Engineer: The target is a phage tail assembly chaperone from Pelagibacterium sp.: MTWTPDPSIIITAEQKAGAQQEHAWATLRAERDRLFEETRWLVERHTEELLLGRATTLSASEYADLLAYRQDLRDLPENTIDAAEVVWPEKPEV

The starting design is a 65-residue minibinder: QSFYDMLSDDDRDELREIIALILIIIRNIKKAKSSGSSSKSEAKINEKLFKLAIKRLKKFLKRKA

Co-folded model of the target and the binder:
Amino acid sequence: MTWTPDPSIIITAEQKAGAQQEHAWATLRAERDRLFEETRWLVERHTEELLLGRATTLSASEYADLLAYRQDLRDLPENTIDAAEVVWPEKPEV
Amino acid sequence: QSFYDMLSDDDRDELREIIALILIIIRNIKKAKSSGSSSKSEAKINEKLFKLAIKRLKKFLKRKA
């Protein structure tokens, strides 16, 4: 049995490990961005309610918990050493 | 173009969050003045919001430095 690998597709172990690390970080940032997007409307609604002088849907405590969550997400890439072992903050019930 | 339009979506998010914290604090202060009273639990919440607003503003300014 004979075969010849195509040299254009030969990837070193170092290049594969680097690509896997880049993928893990990209995945972390994409999920963080998704969670940001999922919760952005809550921030916008609360701000609009306050500016219009309306009763807010979230309490001050619930809004503070939401902001703490979003800040933890915002800080997550800077505070994570290993993207494969990221610890996601707990999403508040709002 | 306006300064606000030059900011990223994340920066605009952060500013909106900080502005809302400030508005909550102001609203709570106005309520306490008009009623003439403020519970200890309400004061504790307002203190937490103030510390959070300061923390976030410091981080925002550091990122823009």
């Amino acid at each position: 049995m004979t075969w010849t690998p195509d040299p254009s597709i030969i990837i070193t172990a170092e290049q594969k490990a680097g690509a896997q690390q880049e993928h893990a970080w990209a995945t972390l940032r994409a999920e963080r961005d998704r969670l940001f997007e999922e919760t952005r409307w809550l921030v916008e609604r609360h701000t609009e309610e306050l500016l219009l002088g309306r009763a807010t849907t979230l309490s001050a405590s619930e809004y503070a918990d939401l902001l703490a969550y979003r800040q933890d997400l915002r800080d997550l890439p800077e505070n994570t050493i290993d993207a494969a072992e990221v610890v996601w903050p707990e999403k508040p019930e709002v | 173009q306006s300064f606000y339009d030059m900011l990223s979506d994340d920066d605009r998010d952060e500013l909106r969050e900080i502005i809302a914290l400030i508005l909550i604090i102001i609203r709570n202060i106005k309520k306490a003045k008009s009623s003439g009273s403020s519970s200890k639990s309400e004061a504790k919440i307002n203190e937490k919001l103030f510390k959070l607003a300061i923390k976030r503003l410091k981080k925002f300014l550091k990122r823009k430095a």

What does the site look like?

Analyst: It is mostly helical, with the target's hydrophobic Leu50, Tyr63 and Leu67 alongside charged residues such as Asp65, Arg70, Arg74 and Asp75. Every structure and binding outcome here is computed, not measured. The starting binder has no reliable placement on the target.

Engineer: What's the likely effect of R16P?

Analyst: Likely no real change. With either arginine or proline at this position in the binder's first helix, the complex is too uncertain to interpret. The starting design remains the running best.

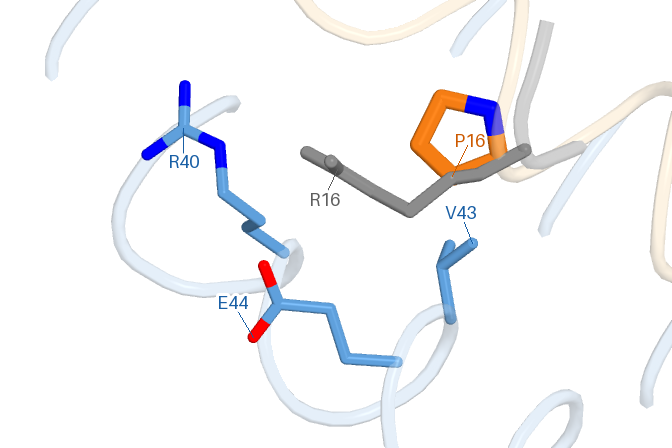
R16P near target Arg40, Val43 and Glu44, with the old side chain gray, the new one orange and target residues blue. Throughout, dashed lines are the polar contacts of just the one model drawn; the description keeps to bonds found in a majority of the models.

Engineer: Verdict on A20S?

Analyst: Predicted to be beneficial. The binder now has a credible placement, with Ser20 in its first helix resting against target Tyr63 and hydrogen bonding to it. The small hydroxyl may help position the helix. This mutant becomes the running best.

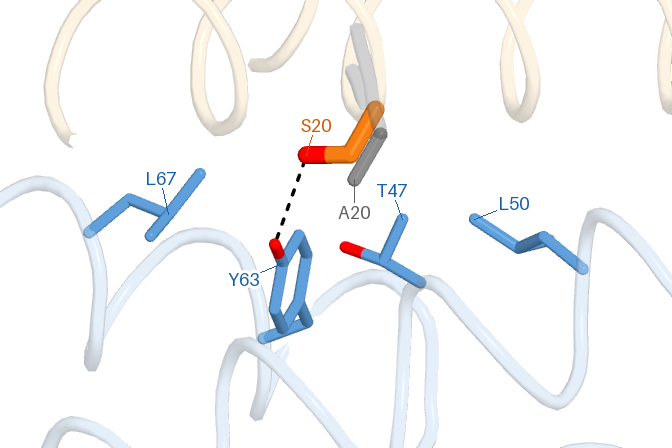
A20S with target Thr47, Leu50, Tyr63 and Leu67.

Engineer: Does binding get worse or better with S20T+L21Q+K48E+K55F?

Analyst: Much worse, most likely, and the placement becomes uncertain again. Previously, binder Ser20 bonded to target Tyr63, binder Leu21 lay against target Leu67, and Lys48 in the binder's second helix paired with target Asp65. Binder Lys55 had no stable partner. Charge reversal at 48 or polarity at 21 could hurt, but neither is isolated.

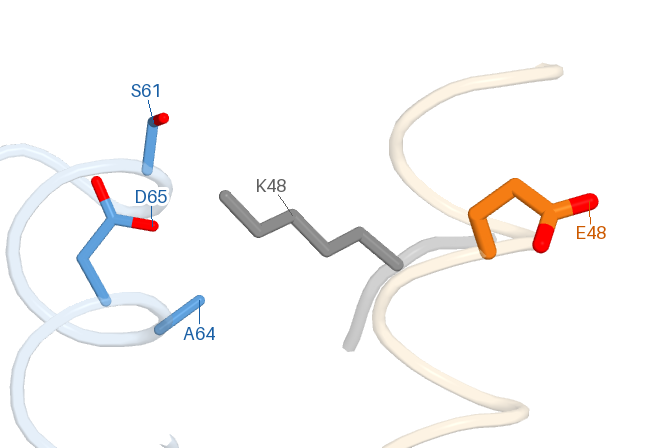
K48E laid onto the earlier design's pose, with target Ser61, Ala64 and Asp65.

Engineer: Does E14A weaken or strengthen the association?

Analyst: It is predicted to do neither. Alanine at this first-helix position only grazes target Arg74, where glutamate rested against it. Binder Asp13 gains a salt bridge to target Arg70, while binder Arg56 trades target Asp75 for Leu67. These shifts may cancel, and the running best is unchanged.

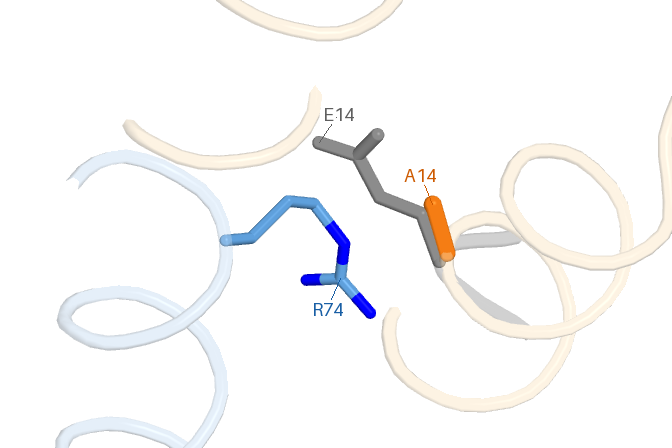
E14A with target Arg74.

Engineer: Should I worry about R56M?

Analyst: No, it is predicted to enhance binding greatly. In the binder's second helix, methionine keeps arginine's contact with target Gln71 but gives up the salt bridge to Asp75. Binder Leu21, Lys48 and Leu52 gain contacts with target Tyr63, Ser61 and Ala68, respectively, suggesting that both helices seat better with an uncharged side chain here. R56M joins A20S in the running best.

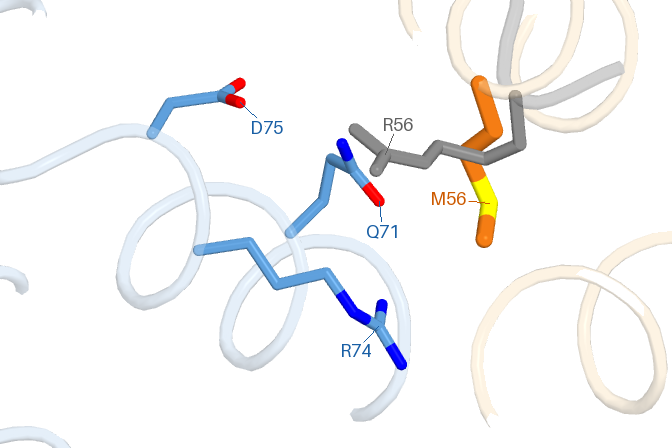
R56M with target Gln71, Arg74 and Asp75.

Engineer: What's the likely effect of L21A?

Analyst: Likely a large loss in binding. Leucine reaches from the binder's first helix to target Tyr63 and Leu67, whereas alanine just brushes Leu67. Contacts elsewhere rearrange, apparently without making up for the missing hydrophobic bulk. Leucine stays.

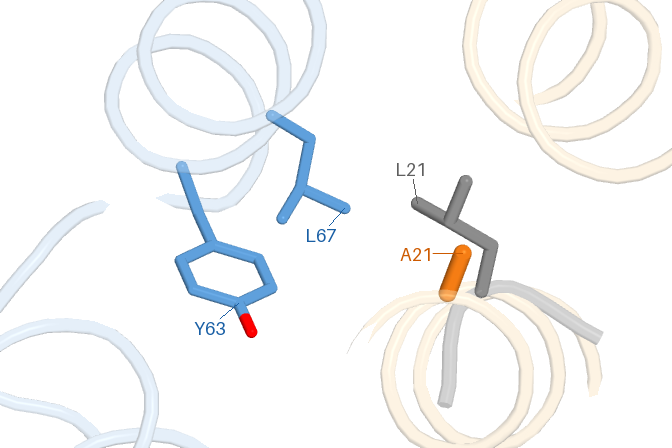
L21A with target Tyr63 and Leu67.

Engineer: Verdict on K55R?

Analyst: Neutral in the prediction, so it is not kept. The binder's second-helix lysine has no consistent partner, while arginine meets target Gln71 and forms salt bridges with Asp72 and Asp75. The contacts don't explain why no gain follows.

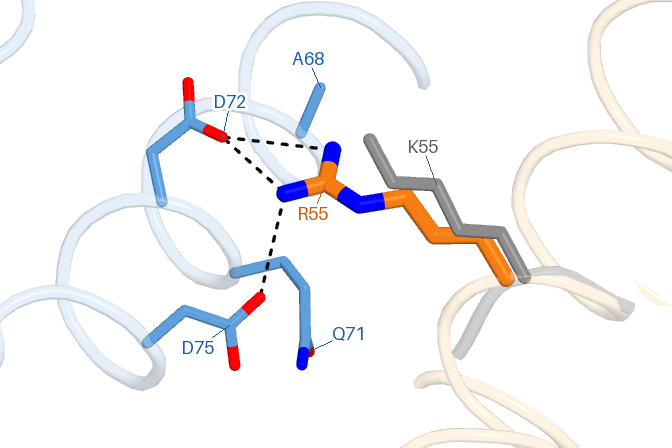
K55R with target Ala68, Gln71, Asp72 and Asp75.

Engineer: Does binding get worse or better with E14A+I19M+I24L+A43R?

Analyst: Better, most likely. In the binder's first helix, Leu24 retains target Leu50 and exchanges Tyr63 for Ala60. Binder Ala14 still touches target Arg74 but loses glutamate's hydrogen bond to Gln71, and binder Met19 and Arg43, like their predecessors, make no lasting contact. Binder Asp10, Asp13 and Leu23 pick up target Arg32, Arg70 and Leu51, respectively. Leucine's shape may suit position 24, but the credit belongs to the set, and all four enter the running best.

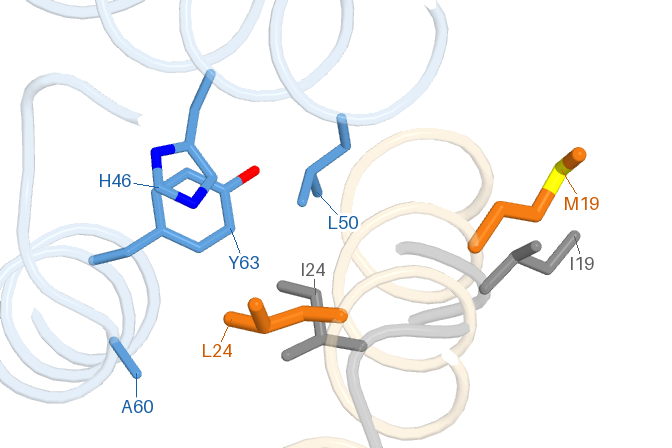
I24L and I19M with target His46, Leu50, Ala60 and Tyr63.

Engineer: Does L23I+L24W+R27E+L49M weaken or strengthen the association?

Analyst: It is predicted to weaken it. Binder Ile23 and Trp24 keep the old partners, and second-helix Met49 sits more fully against target Ala60 and Ala64. However, binder Glu27 loses arginine's contact with target Leu50 and its hydrogen bond to the backbone of target Arg54. That may outweigh the added packing, though the substitutions cannot be separated. None is kept.

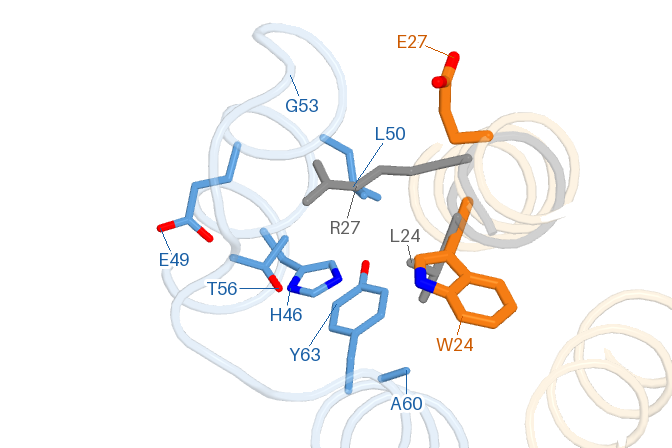
L24W and R27E with target His46, Glu49, Leu50, Gly53, Thr56, Ala60 and Tyr63.

Engineer: Should I worry about K58S?

Analyst: No, it seems to leave predicted binding alone. Neither side chain at this second-helix position consistently reaches the target. The running best keeps lysine.

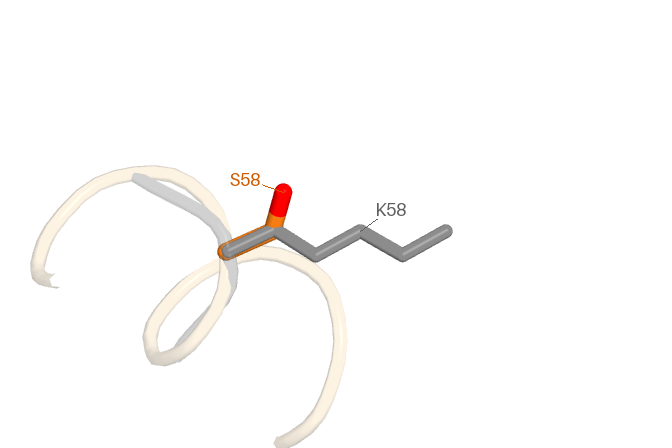
K58S, with no target residue close enough to be drawn.

Engineer: What's the likely effect of L52K?

Analyst: Likely a large loss in binding. Leucine in the binder's second helix nestles among target Ala64, Leu67 and Ala68. Lysine instead pairs with target Asp65, and binder Ser20 and Leu21 lose their packing against target Tyr63. A salt bridge appears to be a poor exchange for covering this nonpolar patch, so leucine stays.

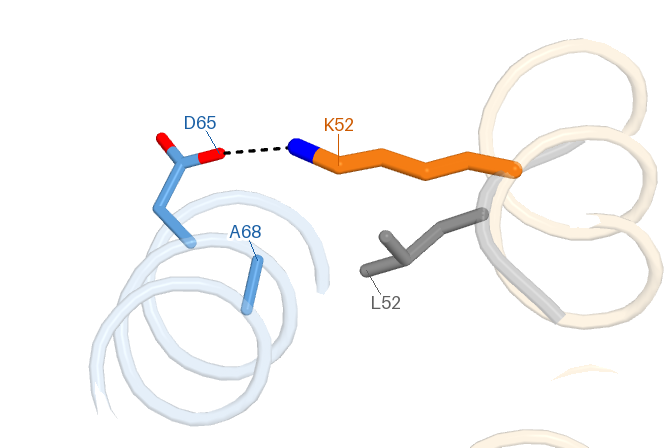
L52K with target Asp65 and Ala68, the old binder laid onto the new pose.

Engineer: Verdict on A14L+S20A+L21Q+L24E?

Analyst: Predicted to be strongly detrimental. Binder Leu14 still meets target Arg74, but binder Ala20 loses the hydrogen bond to target Tyr63, and binder Gln21 loses contact with that ring. Binder Glu24 leaves target Leu50 and hydrogen bonds to His46. Making the first helix's hydrophobic face polar is a plausible cause, though no single substitution can be blamed. The running best stands.

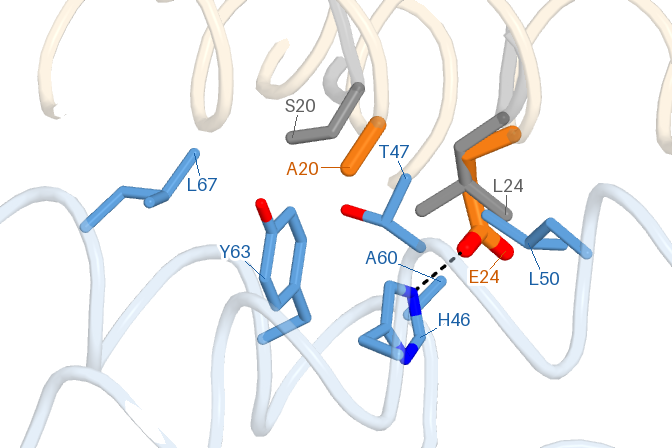
S20A and L24E with target His46, Thr47, Leu50, Ala60, Tyr63 and Leu67.

Engineer: On the current running best, does binding get worse or better with K55R?

Analyst: Most likely neither. Where lysine grazes target Asp72, arginine again engages Gln71, Asp72 and Asp75, while binder Asp13 loses its bridge to target Arg70. Exposed charge pairs may add little because water competes for them. Lysine stays.

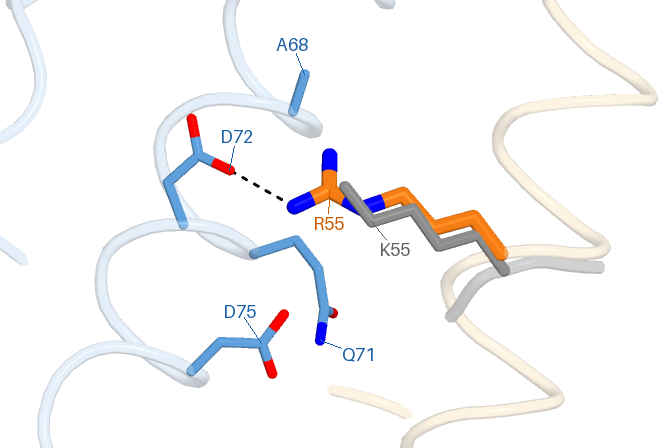
K55R with target Ala68, Gln71, Asp72 and Asp75.

Engineer: Does D13G+A14D+S20L+K59R weaken or strengthen the association?

Analyst: It is predicted to weaken it sharply. Binder Gly13 loses the salt bridges to target Arg40 and Arg70, and binder Leu20 leaves target Tyr63 for Thr47. Binder Asp14 gains a bridge to target Arg74, which second-helix Arg59 also contacts while keeping lysine's bridges. The losses, perhaps with glycine loosening the helix, seem to dominate, but their shares are unknown. The mutant is set aside.

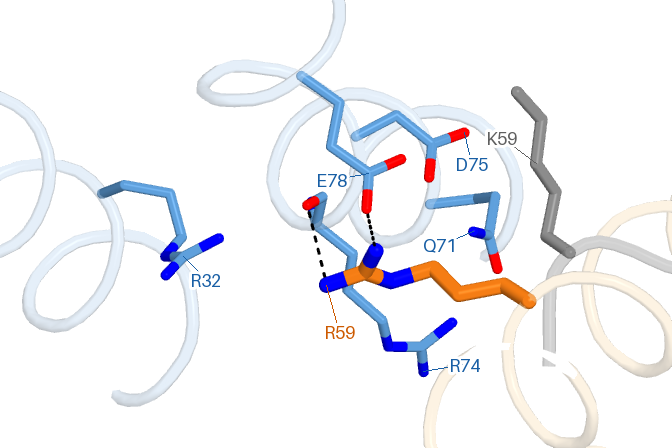
K59R with target Arg32, Gln71, Arg74, Asp75 and Glu78.

Engineer: Should I worry about S37G?

Analyst: No, predicted binding stays about the same. This position lies in a binder loop, where neither residue holds a contact with the target. Serine remains.

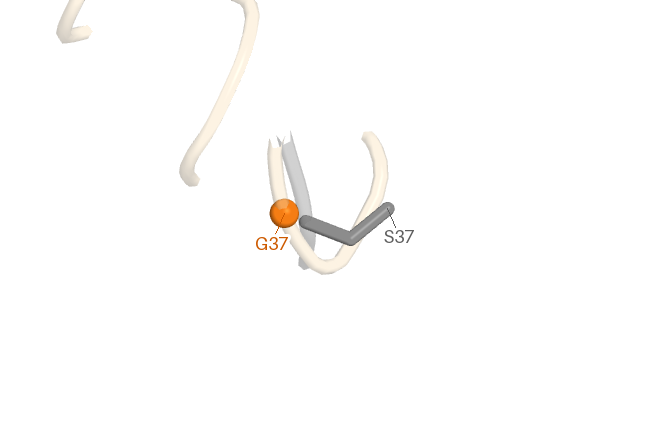
S37G, with no target residue close enough to be drawn.

Engineer: What's the likely effect of A14R+E17R+L52F+M56I?

Analyst: Likely a large loss in binding, with no dependable placement left. In the running best, binder Glu17 pairs with target Arg70 and Arg74, and binder Ala14 touches the latter, so new arginines could be repelled. Binder Phe52 and Ile56 might also fit poorly where leucine and methionine met target Leu67 and Gln71. These causes cannot be told apart, and nothing is carried forward.

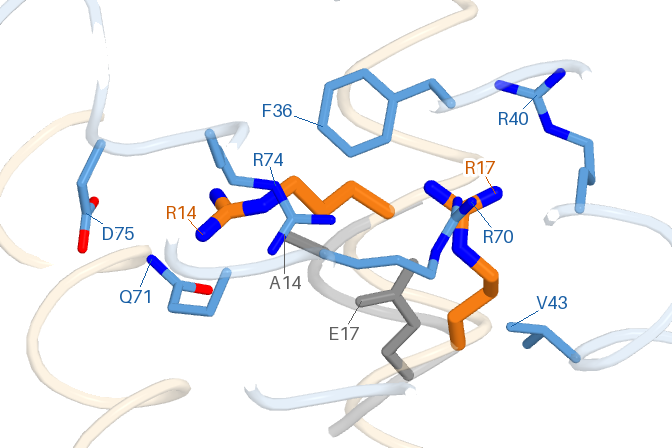
E17R and A14R laid onto the earlier design's pose, with target Phe36, Arg40, Val43, Arg70, Gln71, Arg74 and Asp75.

Engineer: Which design is best overall?

Analyst: The one carrying E14A+I19M+A20S+I24L+A43R+R56M, which has a confidently modelled interface and is predicted to bind far better than the start: QSFYDMLSDDDRDALREIMSLILLIIRNIKKAKSSGSSSKSERKINEKLFKLAIKMLKKFLKRKA

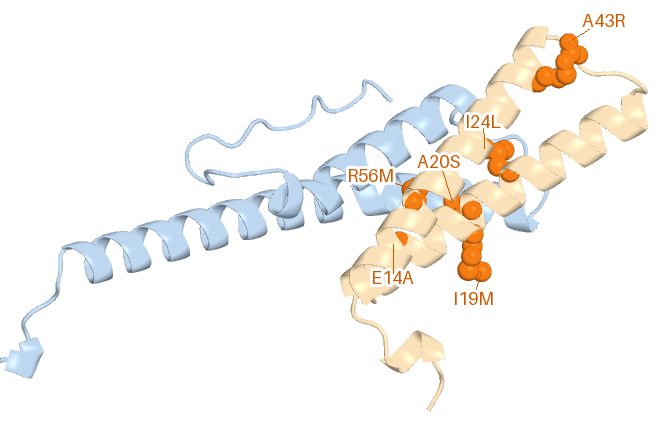
The whole final complex, with the target pale blue, the binder pale orange and side chains that differ from the start as orange spheres.

Engineer: What does this target want from a binder?

Analyst: The predictions favor a hydrophobic center, with binder Leu21 against target Tyr63 and Leu67, and binder Leu52 over target Ala64, Leu67 and Ala68. They also favor a small hydrogen-bonding serine at binder position 20, beside target Tyr63, and methionine over arginine at 56, beside target Gln71. Single substitutions support all four choices.

Support for the surrounding positions is less direct. Binder Leu23, Leu24 and Arg27 cover the region around target Leu50 and Leu51. Acidic binder residues at 10, 13 and 17 face the target's arginines, while basic ones at 48, 59 and 63 meet its acidic Asp65, Asp75 and Glu78.

The predictions argue against shrinking binder Leu21 or putting a charge at 52 and, more tentatively, against polar residues at 21 and 24 or disrupting the matched charges. Extra salt bridges from binder position 55, and the substitutions at 37 and 58, bring no expected gain.